# A minibinder against a DUF3304 domain-containing protein

The target, a DUF3304 domain-containing protein from Aromatoleum: MYKTTTLTGWLSDLLGQALLLGLLAFALTGCDVATRDAHDDTSSASGLSAYNYTTEGIQEFYLDGAWGSGVGIGGGGGVVCCVALPKYWHAGLSTTIEWRRSDCGKGVDENGWSNCRNDPANPTRALKKTILIEPYEKPEDLQVLFLPDDEIRIYVTGLSPSHPEHPARIGTARPLSADDVTRIFGK

The starting design, a minibinder of 69 residues: MDAIATLREIERKYPATFSVEIGRAGPGGDEDFIFVYYRSDDGPRELIFPLDAFDPASLAFALARLRRR

Predicted structure:
């Protein structure tokens, strides 16, 4: 029997919710499929996102080897699915961030990307840091905040940085000075 | 694989607020990814999935975000 996907008459109401409910029931059945690592009660499949508070484009980054995309100056909020995150935070929880950025003195384009992005005479600078993940109460998306002076903070929250209750209290992604970071996070 | 077709059906029904693109990205820019664009309370949002690993769990992840949370 050929199934038509034509919908008429109910497109104005949250039709995505009706489809979502059907797919949610399927997804609940599909929870047993947990083919990713066959996990389990101790980890969550969390989205990976980042926000750029520096004056340089982040060409790409990795969290424990998982590709996280790139982040333009003052950009962020794209989510790459997915990375494993413990359901329960514990002291000492950390992850390793590798990232590439460039400052060749030729500025950035209108989207915040280095004009030296493809210049073999001015390769992007590759960096690596192991960072403690800030305490969280439940598994949500991982948010990597790129800060001035190659500092990084990692939060787990469903709130955007612009939300007043965001644990970083940092506001919308935008270039910050080192003094701004000191003021925001305190000493 | 019905998961990708489901995304395309949603795009067809709600083209003003939902779109799906397949593009090259990842390490070296040589891998195919699905980019899902939608609107949230905070404005436009982007979800990114490896094309070759897009499955029913990936679809469920995307649909959970479409509920504006």
């Amino acid at each position: 029997m050929y199934k038509t996907t034509t919908l008429t008459g109910w497109l104005s109401d949250l039709l995505g919710q009706a489809l979502l409910l059907g797919l949610l029931a399927f997804a609940l059945t599909g929870c047993d499929v947990a083919t990713r690592d066959a996990h389990d009660d101790t980890s969550s499949a969390s989205g990976l996102s980042a926000y750029n508070y520096t004056t340089e484009g982040i060409q790409e980054f990795y969290l424990d080897g998982a590709w996280g995309s790139g982040v333009g100056i003052g950009g962020g909020g794209g989510v790459v699915c997915c990375v494993a995150l413990p359901k329960y935070w514990h002291a000492g929880l950390s992850t390793t961030i590798e990232w590439r950025r460039s400052d060749c003195g030729k500025g950035v384009d209108e989207n915040g990307w280095s004009n030296c992005r493809n210049d073999p005479a001015n390769p992007t600078r590759a960096l690596k840091k192991t960072i403690l993940i800030e305490p969280y109460e439940k598994p949500e998306d991982l948010q990597v905040l790129f800060l001035p002076d190659d500092e990084i903070r990692i939060y787990v929250t469903g709130l955007s940085p612009s939300h007043p209750e965001h644990p970083a209290r940092i506001g919308t992604a935008r270039p910050l000075s080192a003094d701004d970071v000191t003021r925001i996070f305190g000493k | 694989m019905d998961a990708i077709a489901t995304l395309r059906e949603i795009e067809r029904k709600y083209p003003a607020t939902f779109s799906v693109e397949i593009g090259r990205a990842g390490p070296g820019g040589d891998e195919d990814f699905i980019f899902v664009y939608y609107r949230s309370d905070d404005g436009p949002r982007e979800l990114i999935f490896p094309l070759d690993a897009f499955d029913p769990a990936s679809l469920a992840f995307a649909l959970a975000r479409l509920r504006r949370r």

## The site

The binder's third strand, residues 46 to 49, runs alongside the target's Val79 to Cys81, joined to it by backbone hydrogen bonds. Nearby, the binder's Ala25, Pro27 and Phe33 gather around target Trp67. From the binder's second helix, Phe61 rests on target Gly47, Val79, Cys81 and Cys82, while Arg65 forms a salt bridge with target Asp141.

All structures and effects described here are a model's predictions, plausible but untested by experiment. Every mutation is in the binder, and each candidate is built on, and compared with, the best design so far.

## The second helix and the strand edge

In the candidate with glycine 26 to tyrosine, phenylalanine 61 to leucine and arginine 67 to phenylalanine, the binder's predicted hold on the target is far weaker. The model finds no reliable placement for it. Gly26 only grazes target Trp67 and the binder's Arg67 has no lasting contact, whereas Phe61 covers a broad patch. A smaller side chain there may be costly, though so may a bulky ring in the glycine's loop.

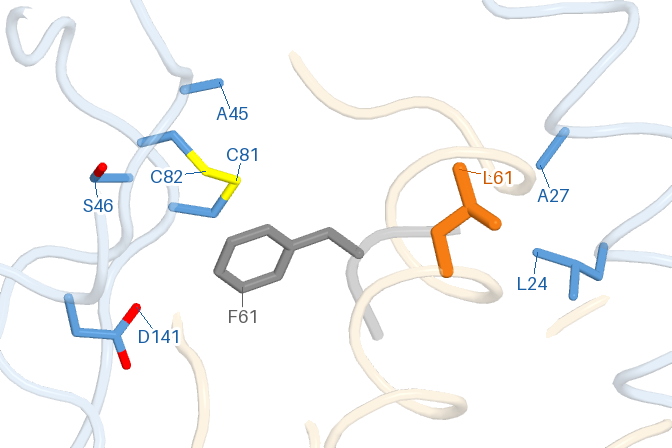
Phenylalanine 61 to leucine, overlaid on the earlier pose near target Cys81, Cys82 and Asp141, with the old side chain gray, the new one orange and target residues blue. Throughout, dashed lines are the polar contacts of just the one model drawn; the text follows the consensus of the predictions, so the two can differ.

If you mutate aspartate 30 to threonine and serine 58 to methionine, predicted binding goes up. The binder shifts, and Met58 just reaches target Cys81, where serine makes no steady contact. A long, flexible, nonpolar side chain plausibly suits that cysteine, but the touch is light and the loop mutation at 30, which makes no contact, may also contribute. Both mutations are carried forward.

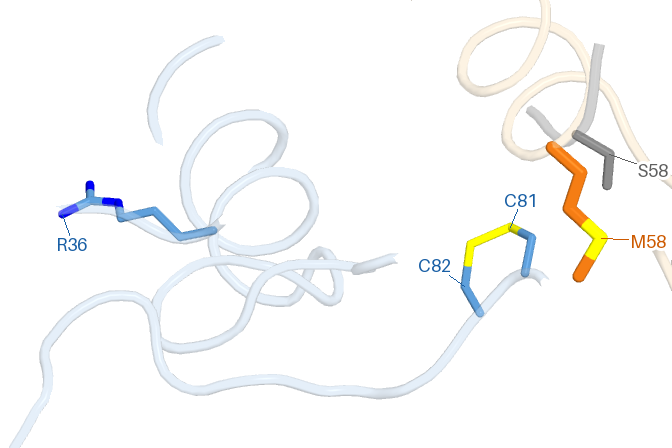
Serine 58 to methionine, with target Arg36, Cys81 and Cys82.

According to the prediction, isoleucine 48 to leucine, phenylalanine 49 to tyrosine and methionine 58 to arginine make the binder worse at holding the target. It adopts a different pose. Leu48 keeps the strand pairing and adds target Trp67, and Tyr49 still lies against target Cys81, but Arg58 leaves that cysteine and brushes target Ala45. Added polarity around Cys81 is one possible cause.

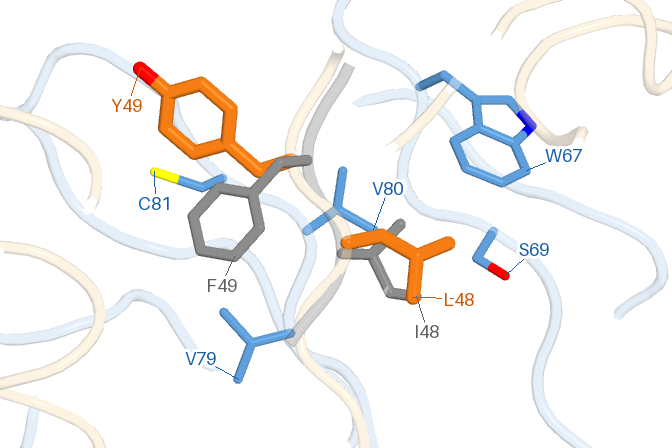
Isoleucine 48 to leucine and phenylalanine 49 to tyrosine, with target Trp67, Val80 and Cys81.

## The tryptophan patch and its surroundings

With alanine 25 to serine, phenylalanine 33 to asparagine, leucine 47 to tyrosine and arginine 65 to proline, the modelled hold is much weaker. No dependable pose emerges. Two nonpolar partners of target Trp67 become polar, the leucine against target Val79 grows bulkier, and the salt bridge gives way to a proline, which tends to break helices. Any of these could be responsible.

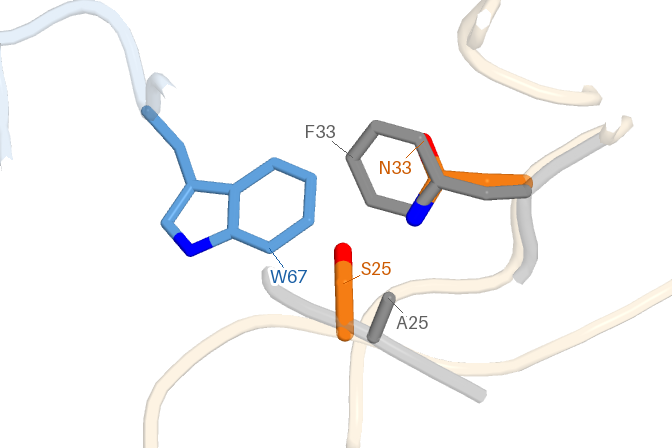
Alanine 25 to serine and phenylalanine 33 to asparagine, overlaid on the earlier pose beside target Trp67.

If you mutate isoleucine 48 to arginine and arginine 69 to glutamine, computed binding drops sharply. The model cannot settle on a complex. The terminal Arg69 has no steady contact, so suspicion falls on position 48, where isoleucine sits against target Val80 within the paired strand. A long, charged side chain probably fits that nonpolar spot poorly.

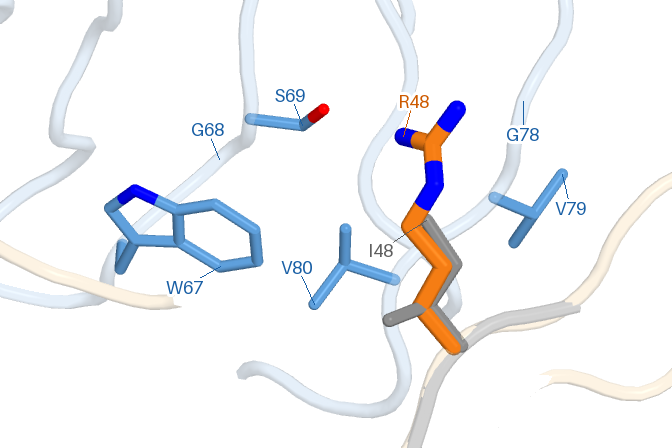
Isoleucine 48 to arginine, overlaid on the earlier pose near target Trp67, Val79 and Val80.

According to the prediction, proline 27 to valine and arginine 68 to isoleucine leave the binder far worse at holding the target. Pro27 touches both Tyr62 and Trp67 of the target. In the shifted pose, Val27 keeps Tyr62 and gains a backbone hydrogen bond to it, but loses the tryptophan. Arg68's faint contact with target Glu140 also disappears. The new bond apparently does not make up for these losses.

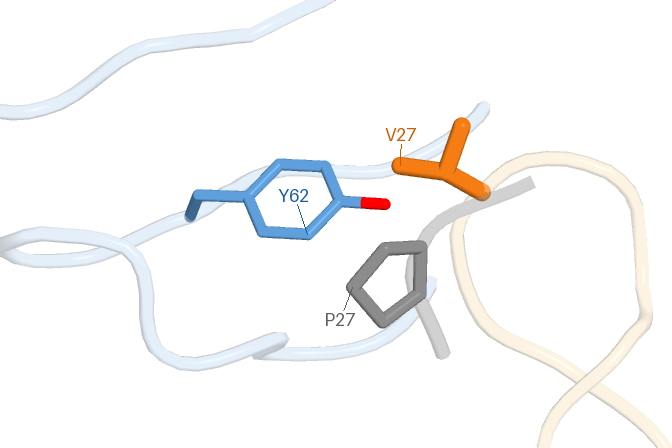
Proline 27 to valine beside target Tyr62, with the old binder overlaid on the new pose.

In the candidate with glycine 23 to arginine, phenylalanine 35 to tyrosine and leucine 63 to arginine, the predicted hold is stronger. Neither arginine makes a steady contact, and Tyr35 only skims target Trp67. The binder does shift, bringing its Glu46 against target Gly78. The contacts explain little of the gain, which may be indirect. All three mutations are kept.

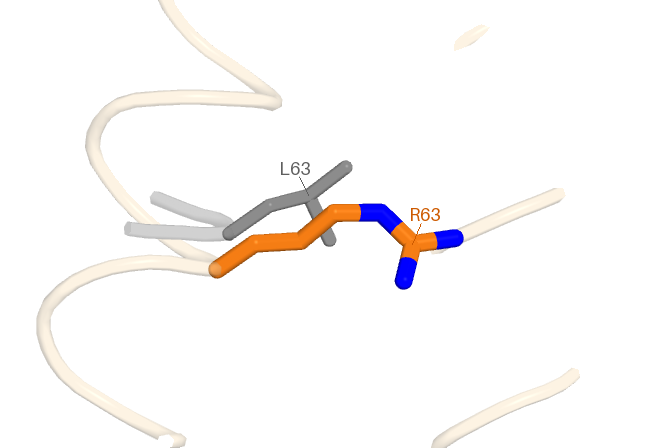
Leucine 63 to arginine, with no target residue close enough to draw.

If you mutate leucine 7 to methionine and glutamate 31 to histidine, predicted binding stays about where it is. These positions, in the binder's first helix and second strand, have no steady contact with the target before or after, which fits the lack of effect. The best design so far is unchanged.

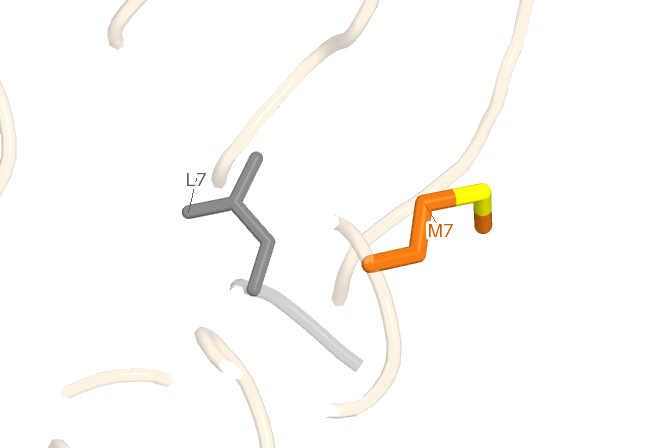
Leucine 7 to methionine, with the old binder overlaid on the new pose and no target residue close enough to draw.

## The paired strand and the salt bridge

According to the prediction, glycine 26 to alanine, aspartate 42 to glutamate, arginine 45 to phenylalanine and isoleucine 48 to valine make the binder much worse at holding the target. Its placement becomes uncertain. The mutations stiffen the loop by target Trp67, lengthen a side chain that hydrogen-bonds to target Ser160, put a ring beside target Gly76 and Gly77, and trim the partner of target Val80. Their effects cannot be separated.

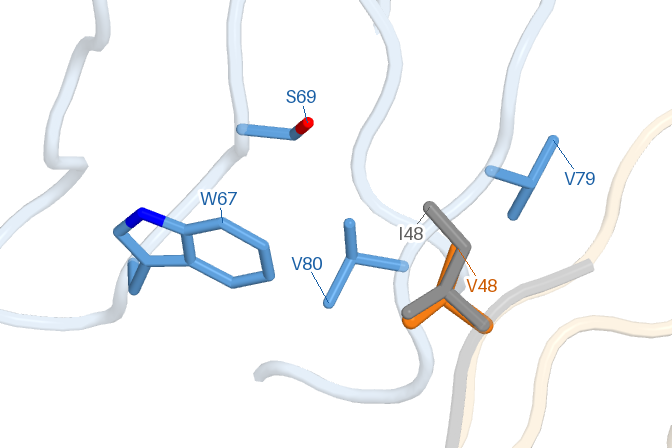
Isoleucine 48 to valine, overlaid on the earlier pose near target Trp67, Val79 and Val80.

With phenylalanine 61 to leucine and arginine 65 to glutamine, the computed hold is far weaker. Here a shifted pose shows what is lost. Leu61 still meets target Cys81 and Cys82 but no longer reaches Gly47 or Val79. Neutral Gln65 cannot form a salt bridge and only grazes target Asp141, while the binder's Glu46 comes away from target Gly78. The helix seems to need the ring's breadth, the positive charge, or both.

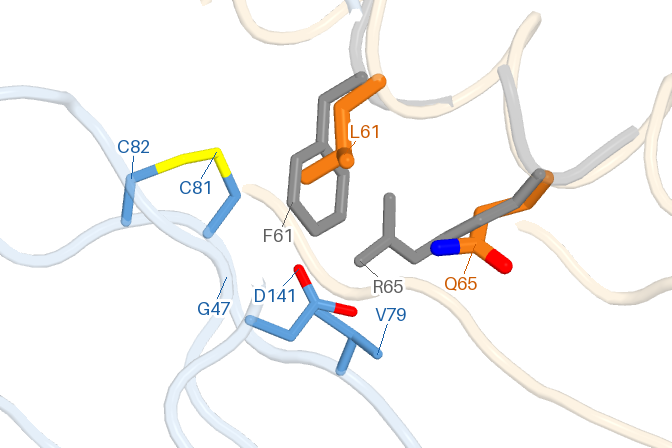
Phenylalanine 61 to leucine and arginine 65 to glutamine near target Val79, Cys81 and Asp141, with the old binder overlaid on the new pose.

If you mutate isoleucine 34 to valine and isoleucine 48 to tyrosine, modelled binding falls steeply. No trustworthy complex results. Ile34 has no steady target contact, although shortening it could loosen the binder's own fold. The likelier cause is Tyr48, whose ring may be too large to sit against target Val80 while the backbones stay paired.

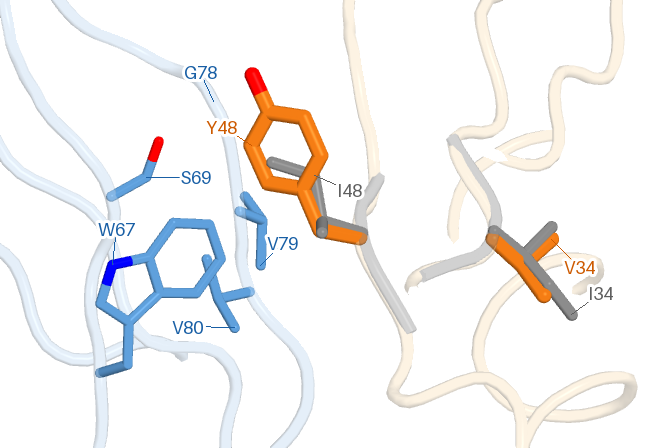
Isoleucine 48 to tyrosine and isoleucine 34 to valine, overlaid on the earlier pose near target Trp67, Val79 and Val80.

According to the prediction, tyrosine 35 to phenylalanine, phenylalanine 49 to leucine, phenylalanine 61 to leucine and arginine 65 to asparagine make the binder far worse at holding the target. The model gives no firm pose. Both rings against target Cys81 are gone, along with the charge facing target Asp141. These losses probably outweigh the removal of a hydroxyl at the fringe of target Trp67.

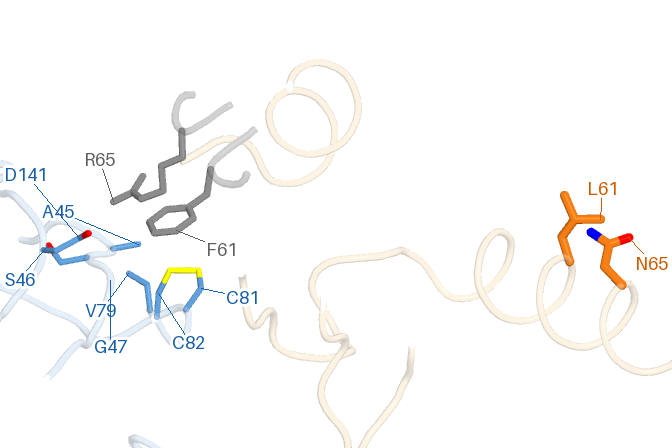
Phenylalanine 61 to leucine and arginine 65 to asparagine, overlaid on the earlier pose near target Cys81, Cys82 and Asp141.

In the candidate with phenylalanine 33 to leucine, isoleucine 48 to valine, phenylalanine 49 to aspartate and arginine 65 to glutamate, the expected hold is much weaker. The binder has no well-defined position. Smaller side chains now face target Trp67 and Val80, and an acid replaces the ring on target Cys81. Glu65 would also be expected to repel target Asp141, its predecessor's partner.

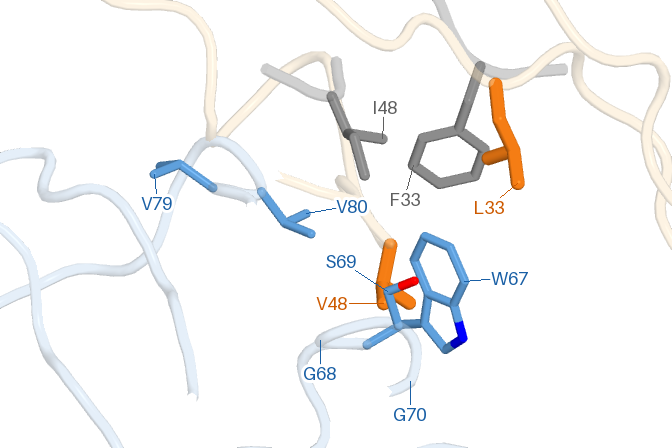
Isoleucine 48 to valine and phenylalanine 33 to leucine, overlaid on the earlier pose near target Trp67, Val79 and Val80.

## The Tyr62 and Trp67 face and the adjoining strand

If you mutate glycine 26 to aspartate, glutamate 46 to leucine and leucine 47 to lysine, predicted binding goes far down. Again the complex is unresolved. Glu46 lies against target Gly78 and pairs with Val79 through its backbone, a bond leucine could in principle keep. More suspect are the new charges, one replacing the nonpolar partner of target Val79 and one in the loop beside target Trp67.

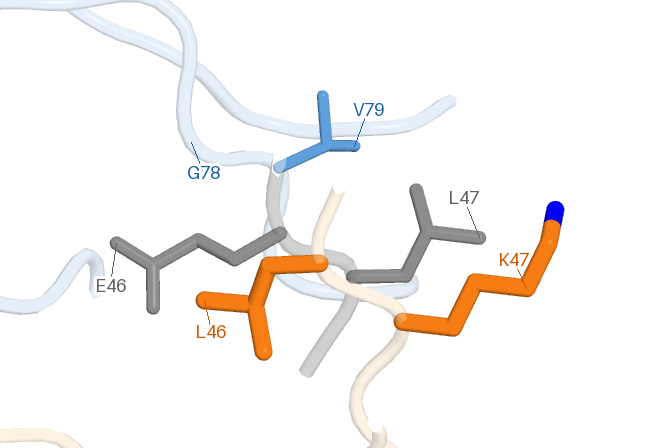
Glutamate 46 to leucine and leucine 47 to lysine, overlaid on the earlier pose beside target Gly78 and Val79.

According to the prediction, alanine 25 to isoleucine, glutamate 46 to isoleucine, methionine 58 to glutamate and arginine 65 to glycine leave the binder far worse at holding the target. No convincing pose remains. Branched side chains arrive beside target Trp67 and Gly78, and a charge replaces Met58, which by now sits against target Cys81. Glycine removes the salt bridge and may also weaken the helix.

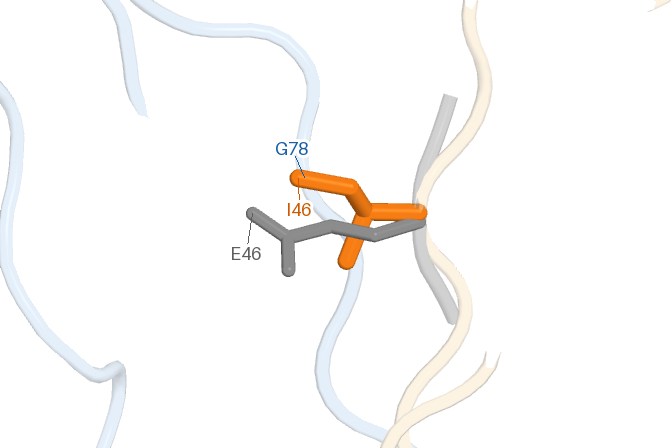
Glutamate 46 to isoleucine, overlaid on the earlier pose beside target Gly78.

With alanine 3 to valine, leucine 7 to methionine, proline 27 to tyrosine and glutamate 31 to histidine, the binder's predicted hold is stronger. Like proline, Tyr27 lies against target Tyr62 and Trp67. It adds a hydrogen bond from its own backbone to Tyr62, and others to the backbone of target Gly65 and Trp67. The mutations at 7 and 31 make little difference as a pair, and Val3 has no steady contact, so tyrosine is the likely, though not isolated, cause. All four are carried forward.

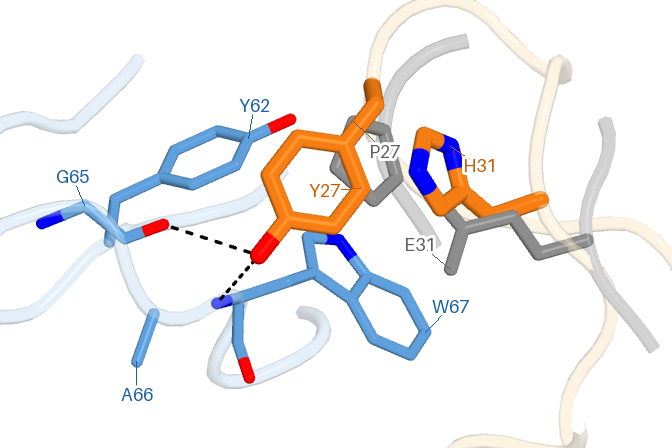
Proline 27 to tyrosine and glutamate 31 to histidine, with target Tyr62, Gly65, Ala66 and Trp67.

If you mutate alanine 25 to arginine, phenylalanine 33 to tyrosine, isoleucine 48 to valine and phenylalanine 61 to tyrosine, computed binding goes down. All four positions keep their target partners, and Tyr61 even adds a hydrogen bond to target Asp141. The only contact lost is between the binder's Glu46 and target Gly78, so the contacts account poorly for the decline. An extra hydrogen bond need not improve a design.

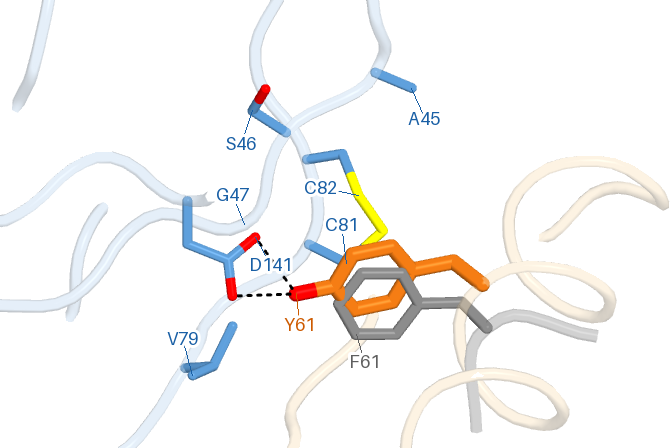
Phenylalanine 61 to tyrosine, with target Gly47, Val79, Cys81, Cys82 and Asp141.

## The complete interface

The best design overall is the candidate that introduces Tyr27. It is predicted to bind far better than the starting design, with a confidently modelled interface.

Its sequence: MDVIATMREIERKYPATFSVEIRRAGYGGTHDFIYVYYRSDDGPRELIFPLDAFDPAMLAFARARLRRR

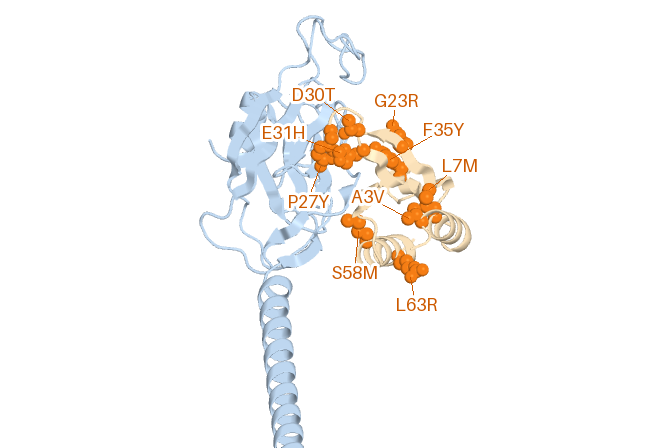
The final complex, with the target pale blue, the binder pale orange and side chains that differ from the start as orange spheres.

The predictions favor a binder strand that pairs, through residues 46 and 48, with the backbone of target Val79 and Cys81. Its side chains are Arg45 and Glu46 against target Gly77 and Gly78, nonpolar Leu47 on Val79, and the medium-sized, branched Ile48 on Val80. Around target Cys81 they favor nonpolar cover from Phe49, Met58 and the broad ring of Phe61, with the positive Arg65 reaching target Asp141. Against target Trp67 they favor small Ala25 and aromatic Phe33, together with a tyrosine at 27 that both packs and hydrogen-bonds.

Since every candidate combines mutations, the cautions are inferences. The predictions argue against charges at binder positions 47, 48, 49 and 58, a bulky ring at 48, a smaller side chain at 61, and replacing Gly26. Above all, they favor keeping contact with both target Trp67 and the Val79 to Cys81 strand while preserving the salt bridge to Asp141.